# Side-chain swaps in a minibinder against a Dictyostelium PH domain

The site posed a problem of mixed chemistry: a binder had to cover aromatic rings and a proline-rich loop while accommodating the acidic side chains among them. The target was the PH domain of the putative leucine-rich repeat-containing protein DDB_G0290503 from Dictyostelium discoideum. All structures and binding outcomes here were computed predictions, not measurements.

Target sequence: SILLEGYLEKQGEKGIYKSYKNRYFSLAKNGFDLHYFESPPPKDVSFSSSTQSSTALSLGYLDIRQVTSIKKVDGNFVFHVEVPGRVYILRAKNDTEINYWIEGIKDAIK

Starting 70-residue minibinder: MSRRERLRNLLFKEYRRQILESRKEYYKERLANGKISAEQFEAIGKEIDDQAKGLDTLDQEMAEFFAEAQ

A model of the two together, with the target as the first chain:
Amino acid sequence: SILLEGYLEKQGEKGIYKSYKNRYFSLAKNGFDLHYFESPPPKDVSFSSSTQSSTALSLGYLDIRQVTSIKKVDGNFVFHVEVPGRVYILRAKNDTEINYWIEGIKDAIK
Amino acid sequence: MSRRERLRNLLFKEYRRQILESRKEYYKERLANGKISAEQFEAIGKEIDDQAKGLDTLDQEMAEFFAEAQ
């Protein structure tokens, strides 16, 4: 089952202009890897039996056990998730969503 | 719209419904664990219900879509 899932905008690692891209994030219950995807993988086998490799299309993940810092940045519903050697810059749609993600990740680490 | 586009739209609705259901379960647990008040839970529930408008016929839409392929 899934503990946390939904869309967040993620700022890219590369490039000078640091654009935000919409990503689907998911963390399985009892899992530690918060995966992000260009689009959600299909879950219903009957709808996508011919295209069932979509879960292999994860763009990347972060191991929540390595998180050293989560902090909200003023304005625009942006928060930073820091792991050794990397900072993920994420933007939610509204206050409810940013709180869902920050609280959810903090609780999942515990 | 093409059949492929219709399926894609139905799948997007399915993921949106899945995400909203996941939100409901998340906040039910937070209420049960004393992390949010009943007032906060009701307000968030209203936001979720508003976002779920138009998804109550999704199962029927999916069934009709696949019946057409028969």
């Amino acid at each position: 089952s899934i503990l946390l899932e939904g869309y967040l905008e993620k700022q890219g690692e590369k490039g000078i202009y640091k654009s935000y891209k919409n990503r689907y994030f998911s963390l399985a219950k009892n899992g530690f890897d918060l995966h992000y995807f260009e689009s959600p993988p299909p879950k219903d086998v009957s709808f996508s039996s011919s295209t069932q490799s979509s879960t292999a299309l994860s763009l990347g993940y972060l191991d929540i056990r390595q998180v050293t810092s989560i902090k909200k940045v003023d304005g625009n519903f942006v928060f930073h998730v820091e792991v050794p050697g990397r900072v993920y810059i994420l933007r939610a749609k509204n206050d409810t969503e940013i709180n869902y993600w920050i609280e959810g990740i903090k609780d999942a680490i515990k | 719209m093409s059949r492929r586009e219709r399926l894609r739209n139905l799948l997007f609705k399915e993921y949106r419904r899945q995400i909203l259901e996941s939100r409901k379960e998340y906040y039910k647990e937070r209420l049960a664990n004393g992390k949010i008040s009943a007032e906060q839970f009701e307000a968030i529930g209203k936001e979720i219900d508003d976002q779920a408008k138009g998804l109550d016929t999704l199962d029927q839409e999916m069934a009709e879509f696949f019946a057409e392929a028969q």

The starting design laid its first helix across the target's strands and helix. Swaps always denote binder residues, located in that first helix unless otherwise stated. Each variant was built on and compared with the reference, the best design up to that point.

## 1. Arg23Met, Glu47Asn, Phe66Trp

Arg23 formed a salt bridge with target Glu97 and hydrogen bonds to Tyr100 and the Glu5 backbone. Glu47, in helix 2, hydrogen-bonded to target Thr96; Phe66, in helix 3, had no steady contact. The variant sharply reduced predicted binding, and no reliable pose emerged. Losing arginine's polar network without compensation may have contributed.

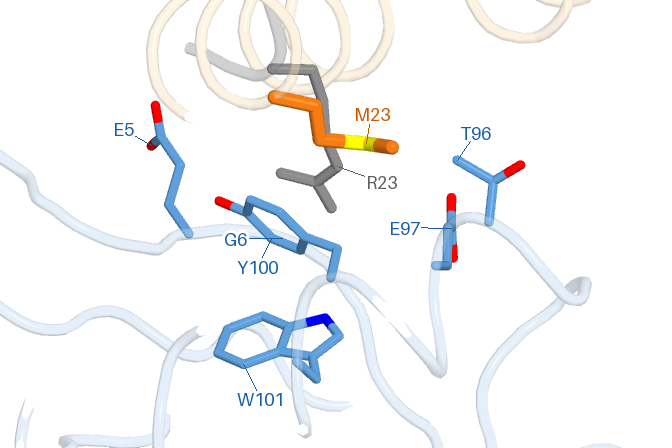
Arg23Met near target Glu5, Glu97 and Tyr100, with the old side chain gray, the new one orange and target residues blue. These views use one predicted model apiece and draw its polar contacts as dashes; the text goes by what most predictions agree on, which may be fewer bonds.

## 2. Phe12Tyr, Gln18Arg, Glu29Asp

Phe12 made no steady contact, Gln18 hydrogen-bonded to target Glu5 and lay against Lys43, and Glu29 grazed target Lys29. After these swaps, the binder was predicted to hold on more tightly and became the reference.

In a shifted pose, Arg18 formed a salt bridge with target Glu5 and hydrogen bonds to Tyr24 and the Pro41 backbone. Asp29 paired with target Lys29, while Tyr12 stayed unengaged. Binder Tyr15 moved from target Pro40 toward Tyr7 and Tyr24. The new charge pairs plausibly helped, though neither was tested alone.

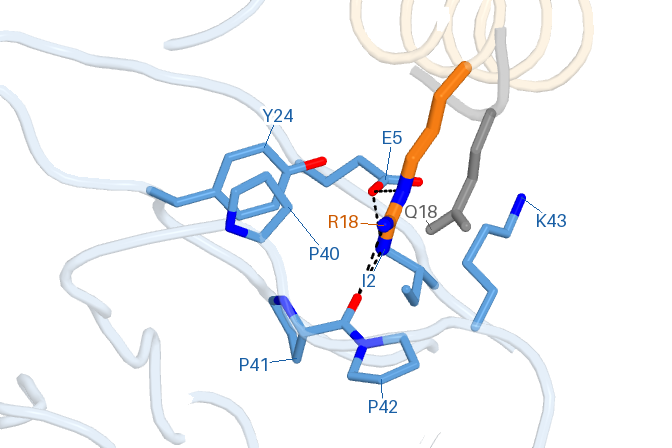
Gln18Arg near target Glu5, Tyr24, Pro41 and Lys43.

## 3. Arg18Gln, Arg23Leu, Lys35Glu

Arg18 and Arg23 paired with target Glu5 and Glu97, respectively, and the binder's loop residue Lys35 brushed target Asp107. In silico, this looked like a major downgrade, with no dependable placement. Removing two salt bridges while adding an acid probably suited this acidic surface poorly.

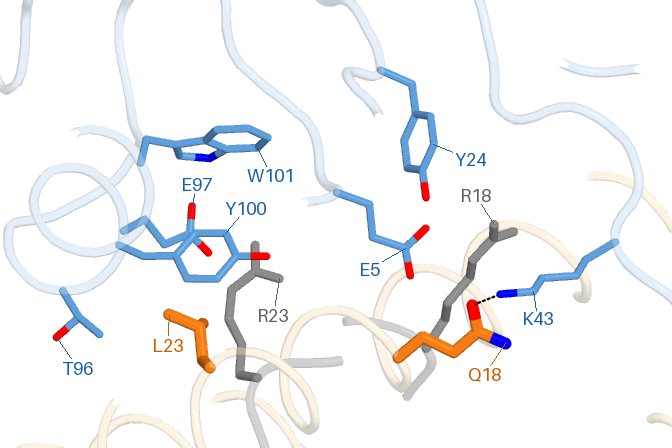
Arg23Leu and Arg18Gln near target Glu5, Glu97 and Tyr100.

## 4. Tyr15Asn, Ser22Asp, Tyr27Phe

Tyr15 rested against target Tyr7 and Tyr24, Ser22 against target Glu5, and Tyr27 lightly against target Thr96 and Tyr100. The computed verdict was strongly detrimental, and the pose was uncertain. Asparagine offered no ring to the target's tyrosines, and Asp22 may have repelled target Glu5.

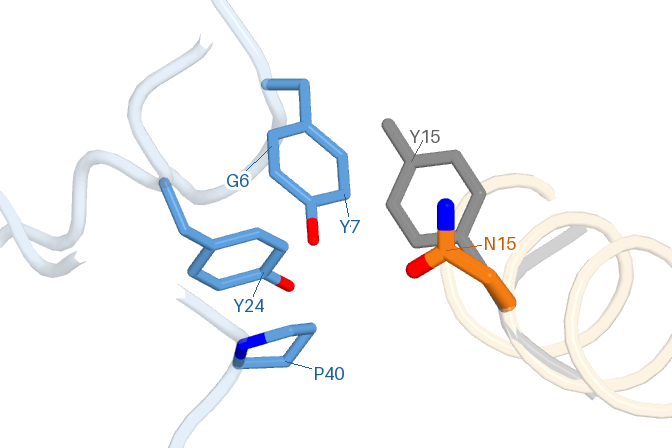
Tyr15Asn, laid onto the earlier design's pose, near target Tyr7 and Tyr24.

## 5. Tyr15Lys, Ser22Ala, Arg23Lys

Tyr15 contacted the same target tyrosines, Ser22 adjoined target Glu5, and Arg23 linked target Glu5, Glu97 and Tyr100. Against the reference, predicted binding was much weaker. No credible complex formed. Lysine preserved the charge at position 23 but not arginine's hydrogen-bonding geometry, and the lost ring at 15 was an equally plausible cause.

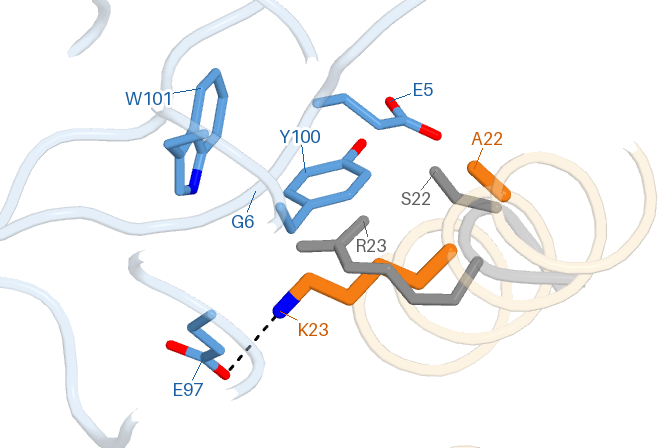
Arg23Lys and Ser22Ala near target Glu5, Glu97 and Tyr100.

## 6. Arg18Gln, Arg23Leu, Arg30Tyr

The three arginines formed salt bridges with target Glu5, Glu97 and Asp107, in that order. Replacing them greatly reduced modelled binding and left the placement unresolved. The likely cost was the removal of positive partners along the whole acidic face.

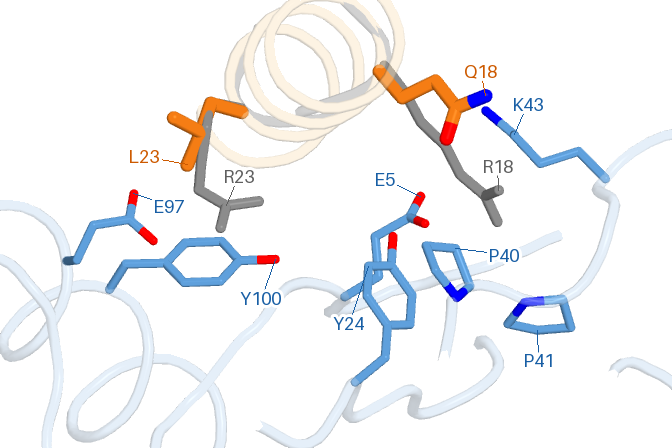
Arg23Leu and Arg18Gln, laid onto the earlier design's pose, near target Glu5 and Glu97.

## 7. Arg23Lys, Arg30His, Lys35Phe

Arg23 paired with target Glu97 and Arg30 with target Asp107, which Lys35 also skimmed. After the swaps, the binder was expected to hold on far more loosely, and it found no convincing pose. Shorter and mostly neutral, histidine was probably a poor partner for the aspartate, although the other swaps could have contributed.

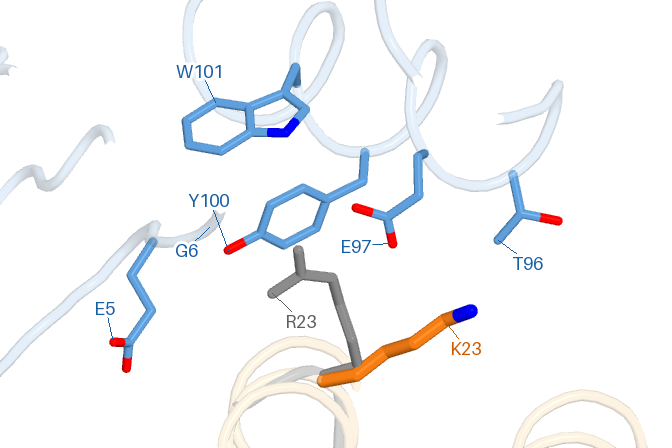
Arg23Lys, laid onto the earlier design's pose, near target Glu97 and Tyr100.

## 8. Tyr15Arg, Arg23Gln, Asp29Pro

Tyr15 lay against target Tyr7 and Tyr24, while Arg23 and Asp29 paired with target Glu97 and Lys29. The prediction showed a steep downgrade.

The pose shifted, and Arg15 made only glancing contacts. Gln23 kept the hydrogen bond to the target's Glu5 backbone and the packing against Tyr100, but not the salt bridge. Pro29 had no steady partner and may also have distorted the helix, since proline lacks a backbone hydrogen-bond donor.

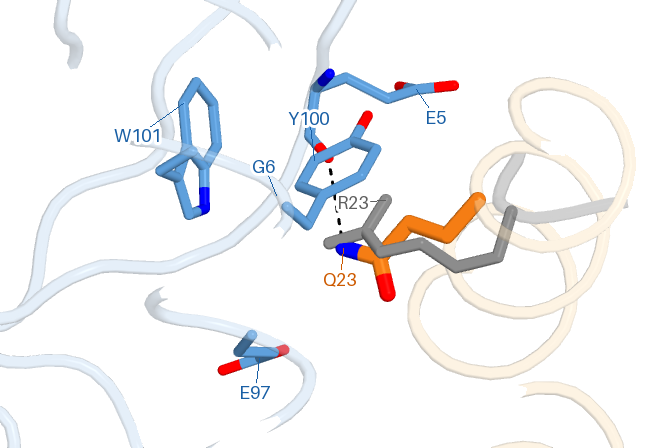
Arg23Gln near target Glu5, Glu97 and Tyr100.

## 9. Arg18Trp, Arg23Asn, Tyr27Gln

Arg18 and Arg23 engaged target Glu5 and Glu97; Tyr27 sat at the edge of target Thr96 and Tyr100. The swaps were computed to be highly detrimental, yielding no trustworthy pose. Both salt bridges were forfeited, and asparagine was probably too short and polar to cover target Tyr100 instead.

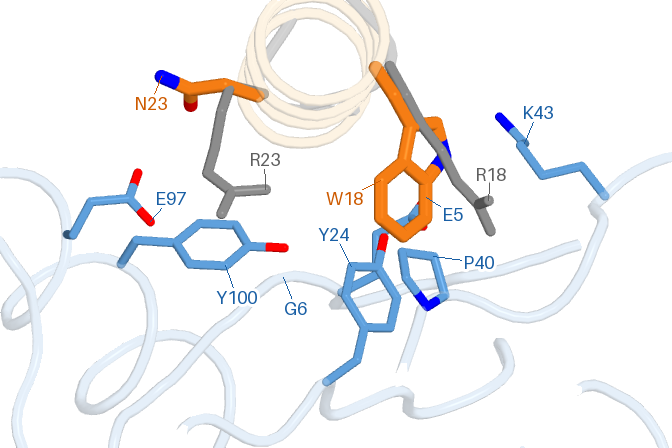
Arg18Trp and Arg23Asn, laid onto the earlier design's pose, near target Glu5, Glu97 and Tyr100.

## 10. Arg18Gln, Ser22Gly, Asp29Glu

Arg18 and Ser22 both met target Glu5, and Asp29 paired with target Lys29. Relative to the reference, binding was predicted to be far weaker, with the placement in doubt. Two swaps merely restored starting residues, which cast suspicion on Gly22: glycine offers no side chain and tends to destabilize helices.

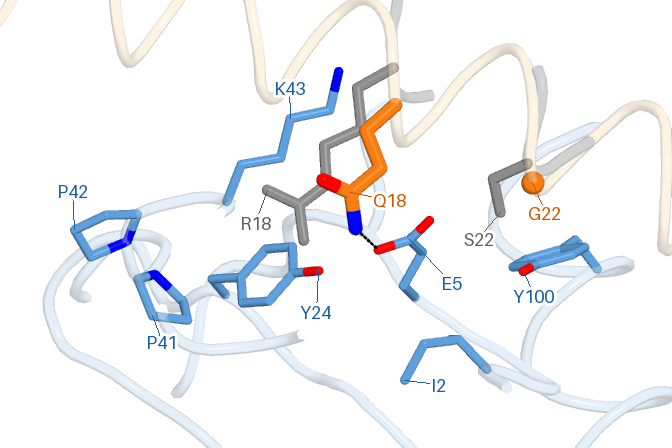
Arg18Gln and Ser22Gly near target Glu5, Tyr24 and Tyr100.

## 11. Tyr15Glu, Arg18Asn, Lys35Ile

Tyr15 covered target Tyr7 and Tyr24, Arg18 paired with target Glu5, and Lys35 grazed target Asp107. The variant cut predicted binding substantially.

Glu15 hydrogen-bonded to target Tyr7 and met Pro40, Asn18 only brushed target Lys43, and Ile35 had no steady contact. Binder Arg16 also came close to the like-charged target Lys93. The new contacts apparently could not replace an aromatic ring and a salt bridge.

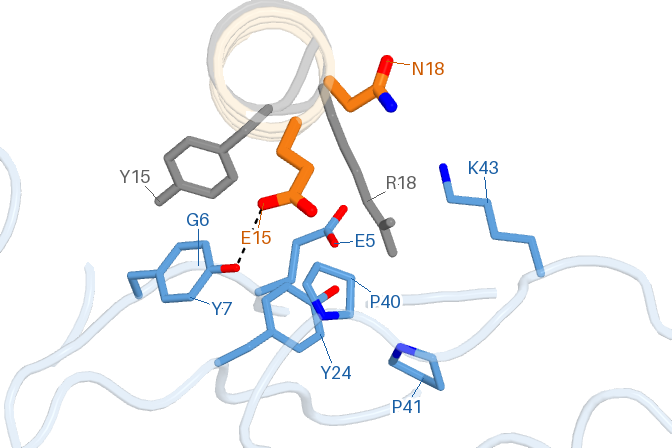
Tyr15Glu and Arg18Asn near target Glu5, Tyr7, Pro40 and Lys43.

## 12. Ile19Met, Arg23Ile, Asp29Glu

Ile19 touched only target Glu5, Arg23 held its network with target Glu5, Glu97 and Tyr100, and Asp29 paired with target Lys29. With these swaps, the binder was predicted to hold on much more tightly, and it became the reference.

The pose shifted. Met19 reached target Gly6, Tyr7, Glu97 and Trp101, Ile23 packed against target Glu97 and Tyr100, and Glu29 disengaged. Binder Arg8 and Leu11 now met target Pro40, with Leu11 also reaching Lys43.

Nonpolar packing thus appeared to outweigh two lost salt bridges. Methionine and leucine at 23 had appeared in far weaker variants, but always alongside Ile19 and other swaps. The gain may therefore have depended on Met19, on isoleucine's branched shape, or on both.

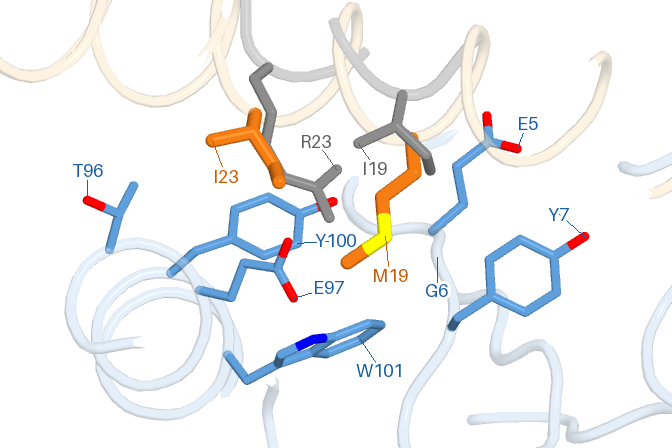
Ile19Met and Arg23Ile near target Tyr7, Glu97, Tyr100 and Trp101.

## 13. Tyr15Pro, Glu47Gly, Phe66Leu

Tyr15 now nestled among target Tyr7, Tyr24, Pro41 and Phe47 and hydrogen-bonded to the Pro42 backbone. Glu47 bonded to target Thr96, and Phe66 leaned on target Lys43. In silico, the variant was a severe downgrade.

Pro15 touched only target Tyr7 and Pro40. Gly47 and Leu66 had no steady contacts, and binder Arg8 and Leu11 lost their hold on the target loop. Proline probably underfilled the aromatic site and disturbed the helix.

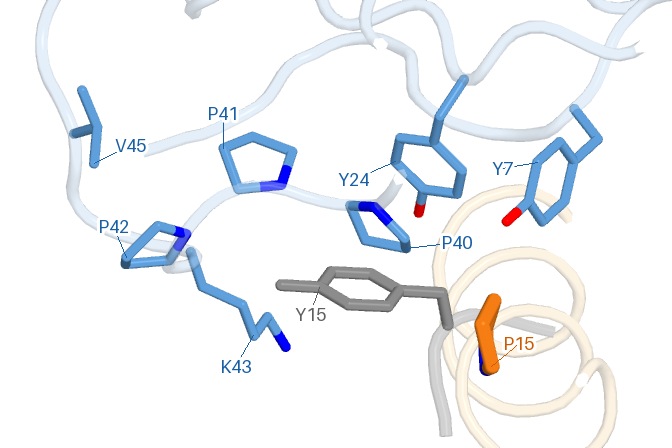
Tyr15Pro near target Tyr7, Tyr24, Pro40 and Pro41.

## 14. Leu11Lys, Tyr27Gly, Arg30Gly

Leu11 lay against target Pro40 and Lys43, Tyr27 packed and hydrogen-bonded at target Thr96 and Tyr100, and Arg30 paired with target Asp107. The predicted effect was heavily detrimental.

None of the replacements kept a steady contact, although binder Lys35 took over the salt bridge. Lys11 may have been repelled by target Lys43, while the glycines removed packing and probably loosened the helix.

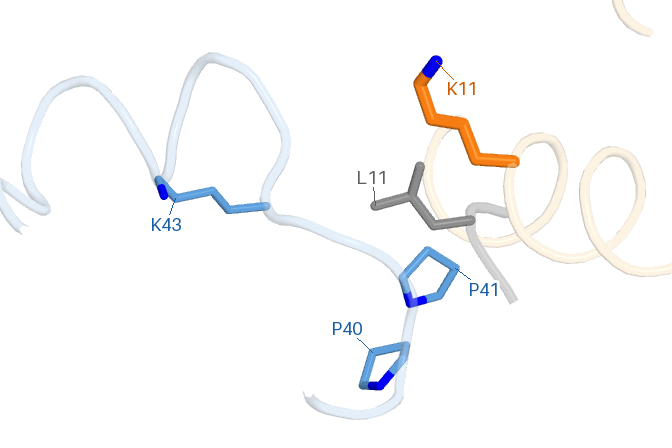
Leu11Lys near target Pro40, Pro41 and Lys43.

## 15. Arg8Glu, Tyr12Glu, Ser22Ala

Arg8 and Tyr12 both rested on target Pro40, Tyr12 also engaged target Tyr7, and Ser22 hydrogen-bonded to target Tyr100. Compared with the reference, modelled binding was much weaker.

Neither glutamate made steady contact, Ala22 lay against target Glu5, and binder Leu11 left the target loop. The acids were probably ill suited to covering proline and tyrosine rings, though the lost serine hydrogen bond may also have mattered.

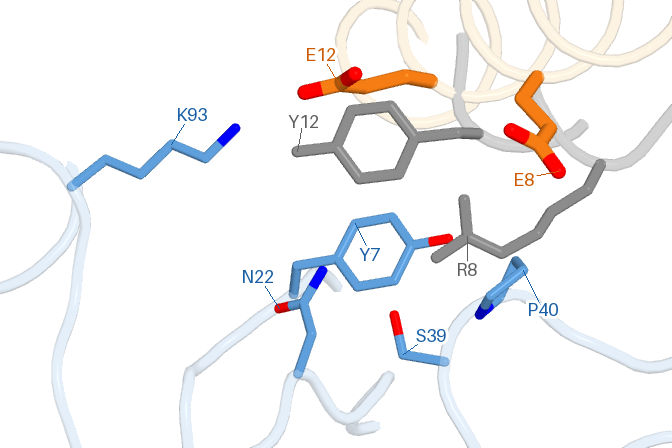
Tyr12Glu and Arg8Glu near target Tyr7 and Pro40.

## 16. Arg18Phe, Ser22Asp, Arg30Tyr

Arg18 paired with target Glu5 and packed against Phe47, Ser22 bonded to target Tyr100, and Arg30 paired with target Asp107. The variant markedly reduced predicted binding and gave no reliable pose. As in variant 3, removing two positive charges and adding a negative one probably worked against the target's acids.

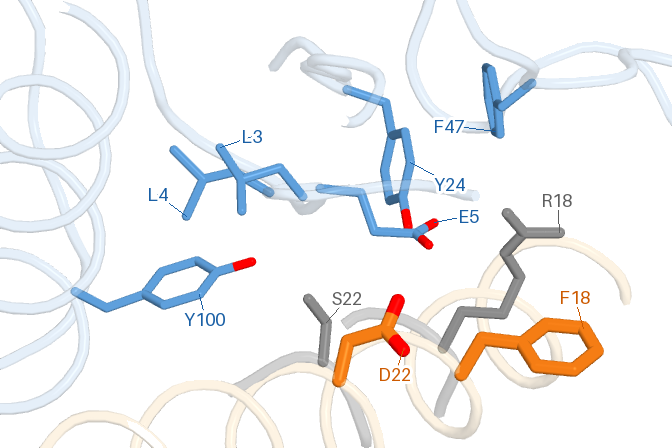
Ser22Asp and Arg18Phe, laid onto the earlier design's pose, near target Glu5, Phe47 and Tyr100.

## 17. Tyr15Phe, Arg16Glu, Phe66Tyr

Tyr15 occupied the aromatic site and bonded to the target's Pro42 backbone, Arg16 skimmed target Tyr7, and Phe66 rested on target Lys43. After the swaps, the binder was predicted to hold on about as tightly as the reference, which was retained.

Phe15 packed against target Tyr7, Tyr24, Pro41 and Val45, while Glu16 and Tyr66 made only marginal contacts. This suggested that the ring at 15 mattered more than its hydroxyl.

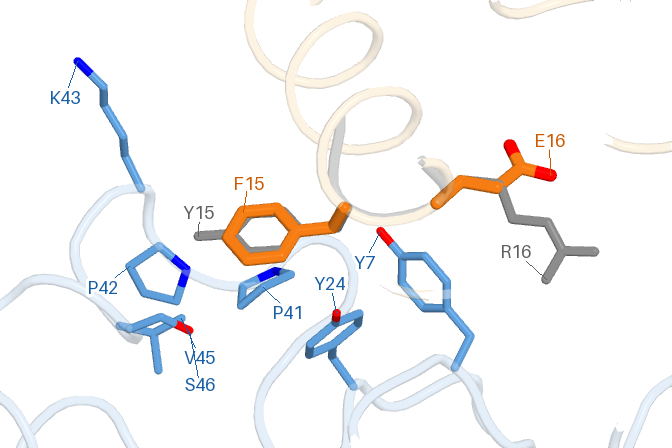
Tyr15Phe and Arg16Glu near target Tyr7, Tyr24, Pro41 and Val45.

## Final design and interface preferences

Variant 12 was the best design overall, with a confidently modelled interface and far stronger predicted binding than the start. It carried Phe12Tyr, Gln18Arg, Ile19Met and Arg23Ile; position 29 had returned to glutamate.

Final sequence: MSRRERLRNLLYKEYRRRMLESIKEYYKERLANGKISAEQFEAIGKEIDDQAKGLDTLDQEMAEFFAEAQ

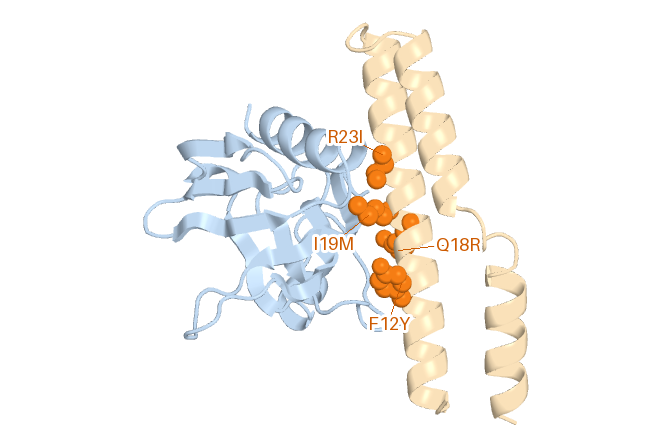
The final complex, with the target pale blue, the binder pale orange and side chains that differ from the start as orange spheres.

Because swaps came in groups, preferences at single positions remained inferences. The predictions favored a first helix with an aromatic ring at 15, facing target Tyr7 and Tyr24, and nonpolar Met19 and Ile23 toward target Trp101 and Tyr100. Arg8, Leu11 and Tyr12 covered target Pro40, while Tyr26 and Tyr27 lay against the target helix. The favored polar partners were arginines at 18 and 30 for target Glu5 and Asp107, a small serine at 22 for target Tyr100, and Glu47 for target Thr96.

The predictions disfavored variants that put acids at binder positions 8, 12 or 22, removed the ring at 15, introduced glycine or proline into the contact helix, or gave up salt bridges without compensating packing.